User: The target is an HTH iclR-type domain-containing protein from a Chloroflexota bacterium.

Target sequence: MPLKYAEQVLGALGPGERRSASEISAELGLPLRPVYRTLTALYSQRLVNRDVSRGRRPALWWRPDVR

Starting minibinder sequence: QSAAAAEDADAEMIVNLSENTARLLADPTVSSGEFRRQLRVLRRGVRRFKRRFRRRLRAGELSSEAIKDNLEDIVMMRRQIRRVRRRIRRLEAQ

Model: All structures and binding effects discussed here are computed predictions, and none has been measured.

User: What does E19->D + D73->S do to the binder?

Model: The variant is inferior to the starting baseline by the score. Binder E19 lies against the target's Y36, S53 and A59, hydrogen-bonding to the A59 backbone, while binder D73 forms salt bridges with the target's R33 and R37. Shortening one acid and removing the other may weaken both sites, but the variant has no reliable pose to confirm this.

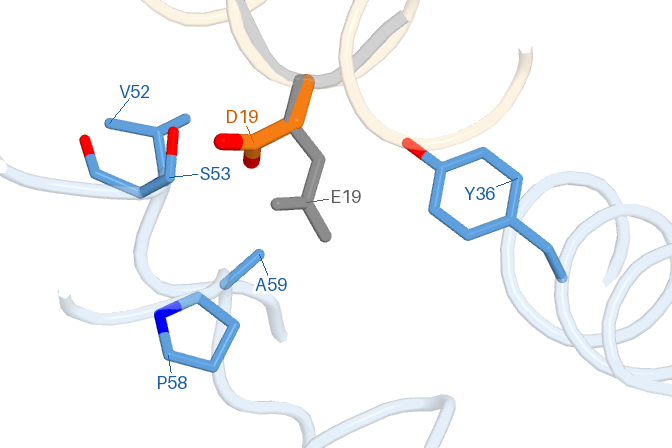
E19->D overlaid on the baseline pose near target Y36, S53 and A59, with the old side chain gray, the new one orange and target residues blue. Dashes in these pictures mark polar contacts in a single prediction; the text follows the consensus of the predictions, so the two can differ.

User: How about E19->P + E72->D?

Model: By the score, it is inferior, and its placement is uncertain. Proline may disturb the binder's first helix, and aspartate may shorten the reach of position 72 toward its salt-bridge partner, target R37.

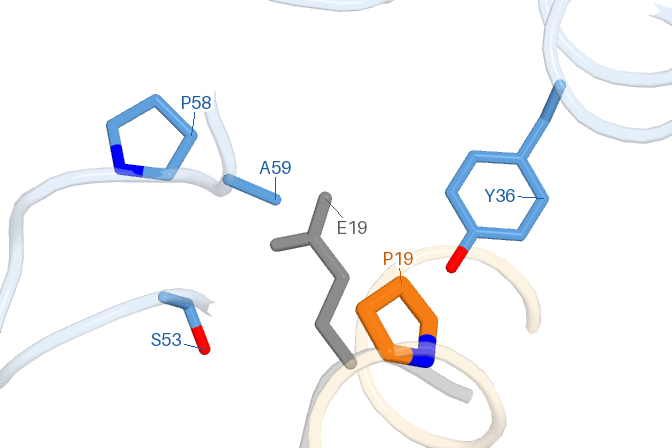
E19->P overlaid on the baseline pose beside target Y36, S53 and A59.

User: And A11->S alone?

Model: This one is far superior by the score and becomes the baseline. Alanine rests against the target's L32 and R33. Serine keeps both contacts and adds a hydrogen bond to R33, so the likely benefit is a polar partner for the arginine with little added bulk.

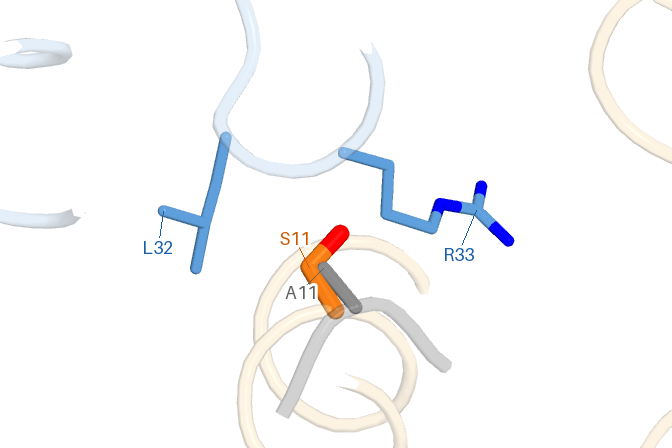
A11->S with target L32 and R33.

User: What happens with E19->M + D69->R?

Model: The score rates it far inferior. Binder D69 holds target R37 through a salt bridge and a backbone hydrogen bond, and arginine there could turn attraction into repulsion. Methionine also removes the carboxylate at 19. With no dependable pose, both explanations are tentative.

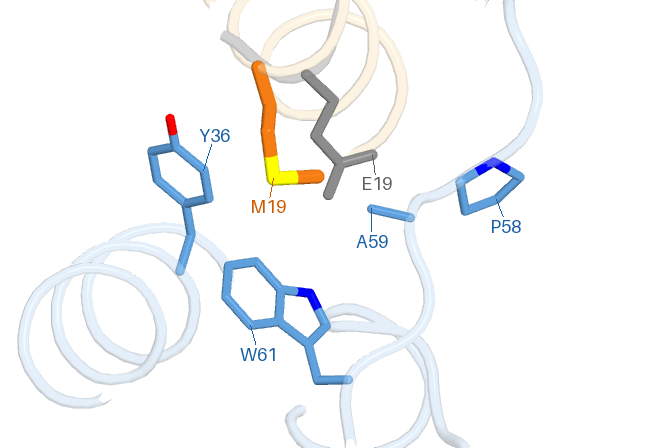
E19->M near target Y36, A59 and W61.

User: What about E12->Q + E19->P?

Model: It is far inferior by the score, with no clear binding arrangement. Binder E12 has no consistent target contact, which makes proline in the helix the likelier culprit, though the mutations are not separated.

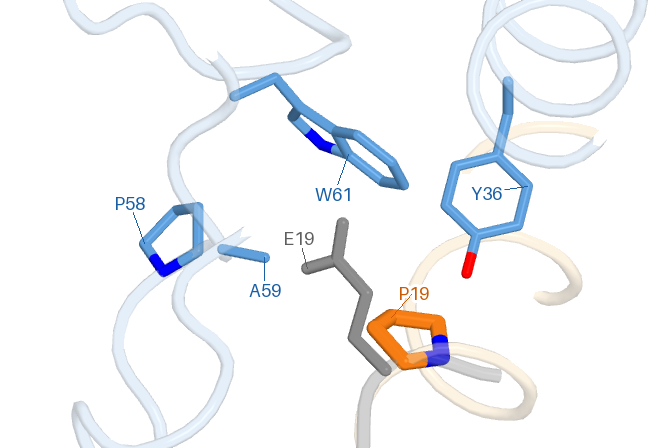
E19->P overlaid on the baseline pose near target Y36, A59 and W61.

User: How does E19->W fare by itself?

Model: Far inferior by the score. The model cannot place this variant with confidence. A bulky indole presumably cannot reproduce the way glutamate fits against the target's Y36 and bonds to its A59 backbone.

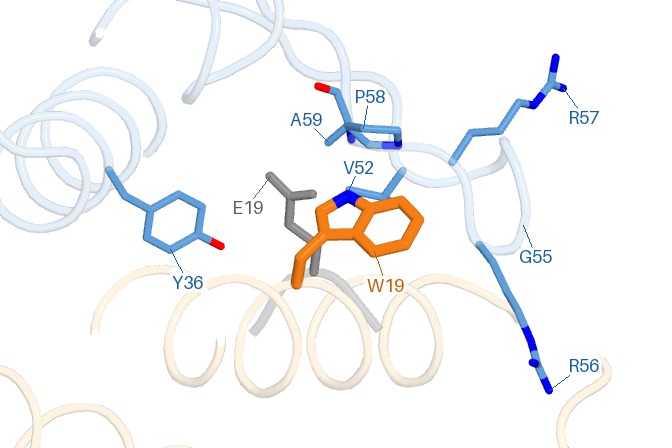
E19->W overlaid on the baseline pose among target Y36, V52, R57 and A59.

User: And E19->L + A22->L?

Model: The pair is inferior by the score. Binder L19 still touches the target's Y36 and A59 but loses the backbone hydrogen bond. Binder L22 settles against target R50 and V52, which alanine only grazes, and binder S18 gains a hydrogen bond to Y36. Those gains seem outweighed by the losses, which include binder E7's salt bridge to target R33.

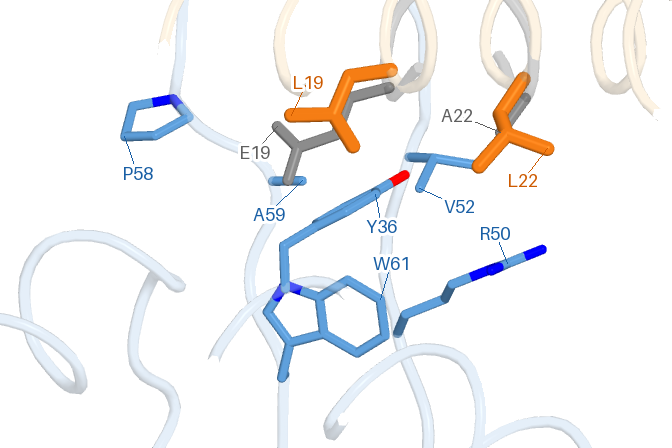
E19->L + A22->L with target Y36, R50, V52 and A59.

User: What comes of F49->I + E72->A?

Model: A variant superior by the score, so both mutations join the baseline. Binder I49 has much less contact with target R33 than phenylalanine does, and binder A72 still touches target R37 but gives up the salt bridge. These contacts don't explain the gain, though they suggest that this bridge is dispensable.

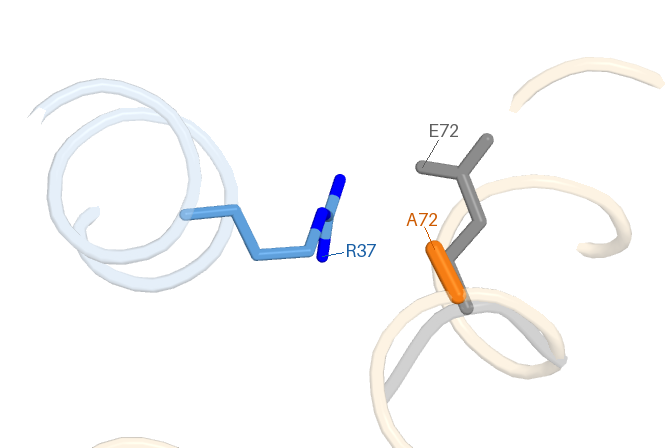
E72->A beside target R37.

User: What about E19->D + A22->F + D73->Y?

Model: The score marks it inferior. Binder D19 keeps the bond to the target's A59 backbone and adds hydrogen bonds to its Y36, while binder F22 trades target V52 for Y36, T40 and R50. However, binder Y73 cannot keep the salt bridges to target R33 and R37, and binder D69 loosens its hold on R37. Weaker pairing with these arginines is a plausible cause.

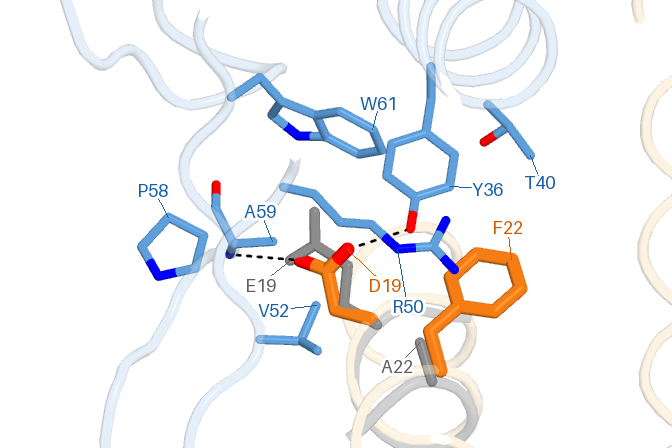
E19->D + A22->F with target Y36, T40, R50, V52 and A59.

User: How does E19->H + M76->F compare?

Model: It is far inferior by the score. Binder H19 bonds to the target's backbone at G55 and R57 instead of A59. Binder F76 extends from target Y36 to R37 and T40, but binder D69 loses its backbone hydrogen bond to R37, and binder R83 approaches the like-charged target R50. The rings may be displacing better interactions.

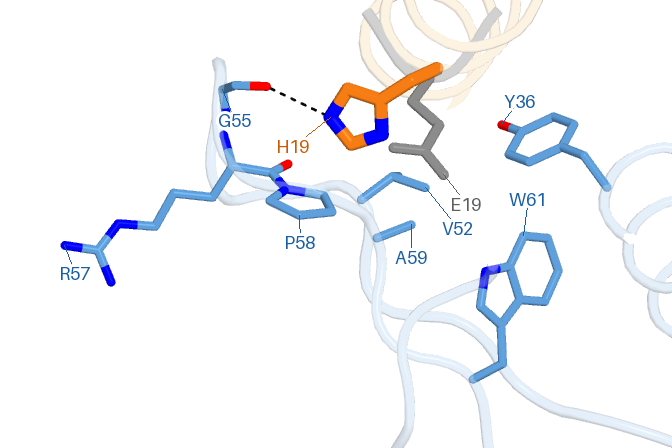
E19->H among target Y36, V52, G55, R57 and A59.

User: And S18->V on its own?

Model: By the score, this mutation is inferior. Both side chains lie against target Y36, so the contacts offer little explanation. Valine's branched shape suits helices poorly, and it lacks a hydroxyl; either might matter.

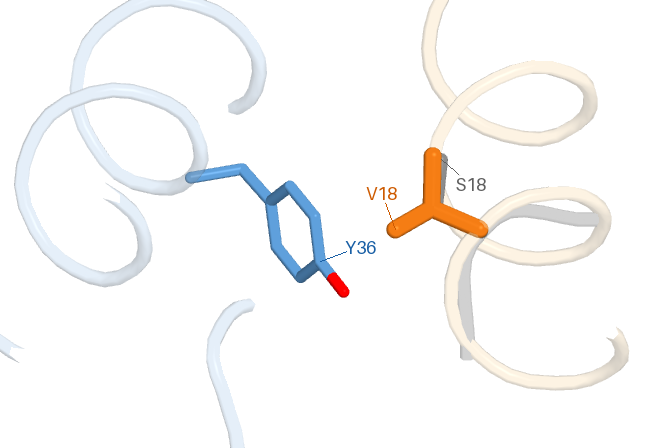
S18->V next to target Y36.

User: What does D10->A + I49->V + D69->Q do?

Model: It comes out far inferior by the score. Binder positions 10 and 49 lose only faint contacts with target R33. Binder Q69 hydrogen-bonds to target R37 and touches P34, but a neutral amide cannot form aspartate's salt bridge. That lost charge is the leading suspect, although binder R83 also nears target R50.

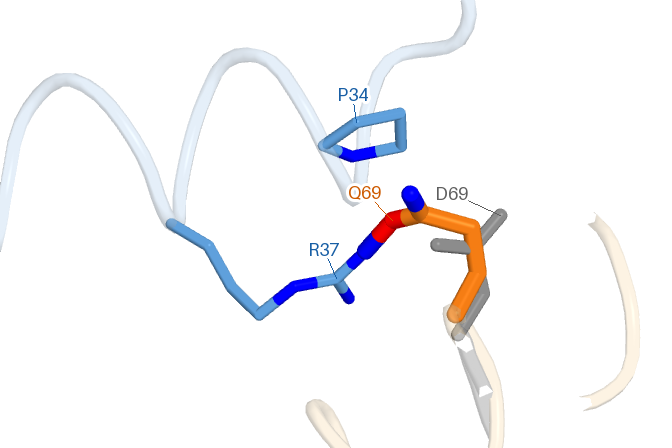
D69->Q with target P34 and R37.

User: What about E19->V + E65->K?

Model: The variant is far inferior by the score, and no trustworthy pose emerges. Valine's side chain cannot hydrogen-bond to the target's A59 backbone, and lysine puts a positive charge where binder E65 pairs with target K4. Either could be responsible.

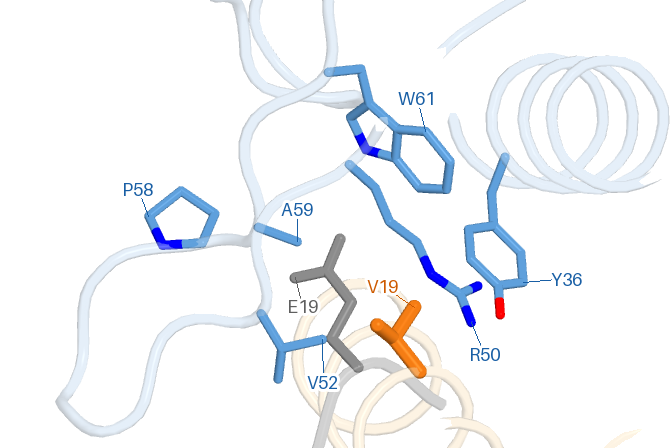
E19->V near target Y36, V52, A59 and W61.

User: And I14->W + A22->L + R23->S?

Model: The score finds it far superior, and all three mutations enter the baseline. Binder W14 covers target R33 as isoleucine does, with a ring suited to lying against arginine. Binder L22 reaches target R50 as well as V52. Where binder R23 only leans on target V52 and S53, serine hydrogen-bonds to the backbone of V52 and R54, and removes a positive charge beside an arginine-rich loop.

Binder S18 also gains a hydrogen bond to target Y36, and binder M76 extends to target R37 and T40. No single mutation can take the credit, but the earlier setback with L22 may well have come from its companion, E19->L.

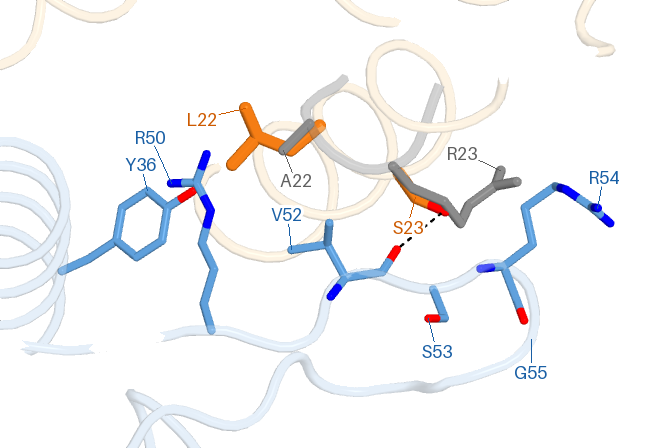
R23->S + A22->L with target R50, V52, S53 and R54.

User: How does S18->V + E19->H + M76->F do?

Model: It is far inferior by the score. Binder V18 loses the hydrogen bond to target Y36, and binder H19 and F76 both leave that tyrosine, with H19 bonding to the target's backbone at R56 instead of A59. Binder D69 and N70 also lose hydrogen bonds to target R37 and R33, respectively. Binder W14 picks up contacts with Y36 and R37, apparently too little to compensate.

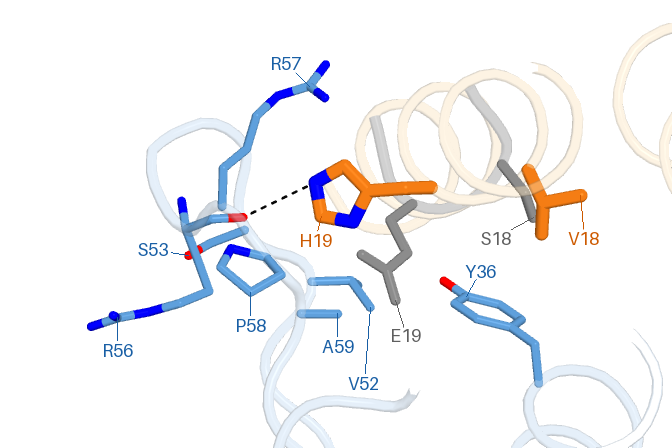
E19->H + S18->V with target Y36, V52, R56, R57 and A59.

User: What about S11->D + S18->V + M76->L?

Model: By the score, it is far inferior. Binder D11 exchanges a hydrogen bond for a salt bridge with target R33, but binder V18 again cannot bond to target Y36. Binder L76 loses Y36 and only brushes target R37 and T40. Hydrogen bonds from binder S23 to target V52 and binder N70 to R33 also disappear. These losses probably dominate, leaving the effect of D11 itself unknown.

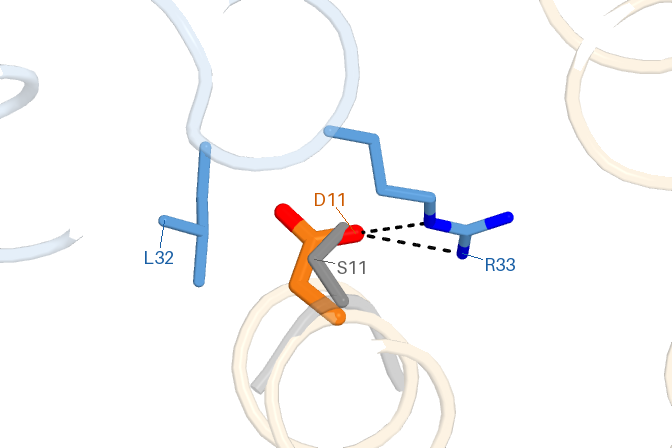
S11->D beside target L32 and R33.

User: Which design is best overall?

Model: The one carrying A11->S + I14->W + A22->L + R23->S + F49->I + E72->A. It is far superior to the start by the score, and its interface is predicted with confidence.

Final sequence: QSAAAAEDADSEMWVNLSENTLSLLADPTVSSGEFRRQLRVLRRGVRRIKRRFRRRLRAGELSSEAIKDNLADIVMMRRQIRRVRRRIRRLEAQ

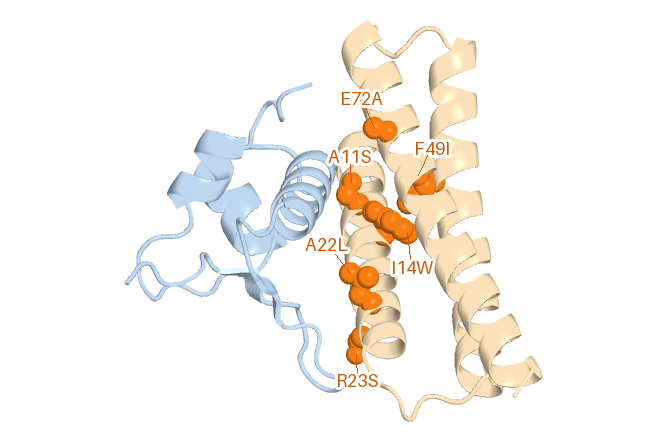
The whole final complex, with the target pale blue, the binder pale orange and side chains that differ from the start as orange spheres.

User: What does this target want from a binder?

Model: The predictions favor acidic and small polar groups facing its positive surface. Binder E7, D69 and D73 pair with the target's R33 and R37, binder E65 with its K4, and binder D27 with its R54. A serine at binder position 11 adds a hydrogen bond to R33 and is the clearest single gain. Not every acid is needed, since alanine serves at 72.

Around the target's Y36 and A59, the predictions favor serine at binder position 18, glutamate at 19 and flexible methionine at 76. Every variant that replaces E19 is inferior, though only tryptophan is tried alone. As a group, the predictions also favor binder W14 against target R33, L22 against target R50 and V52, and S23 bonding to the target's loop backbone.

They argue against proline or bulky rings at binder position 19 and valine at 18. Less directly, because those mutations come with others, they also argue against replacing M76 or neutralizing or reversing the charges at 65, 69 and 73.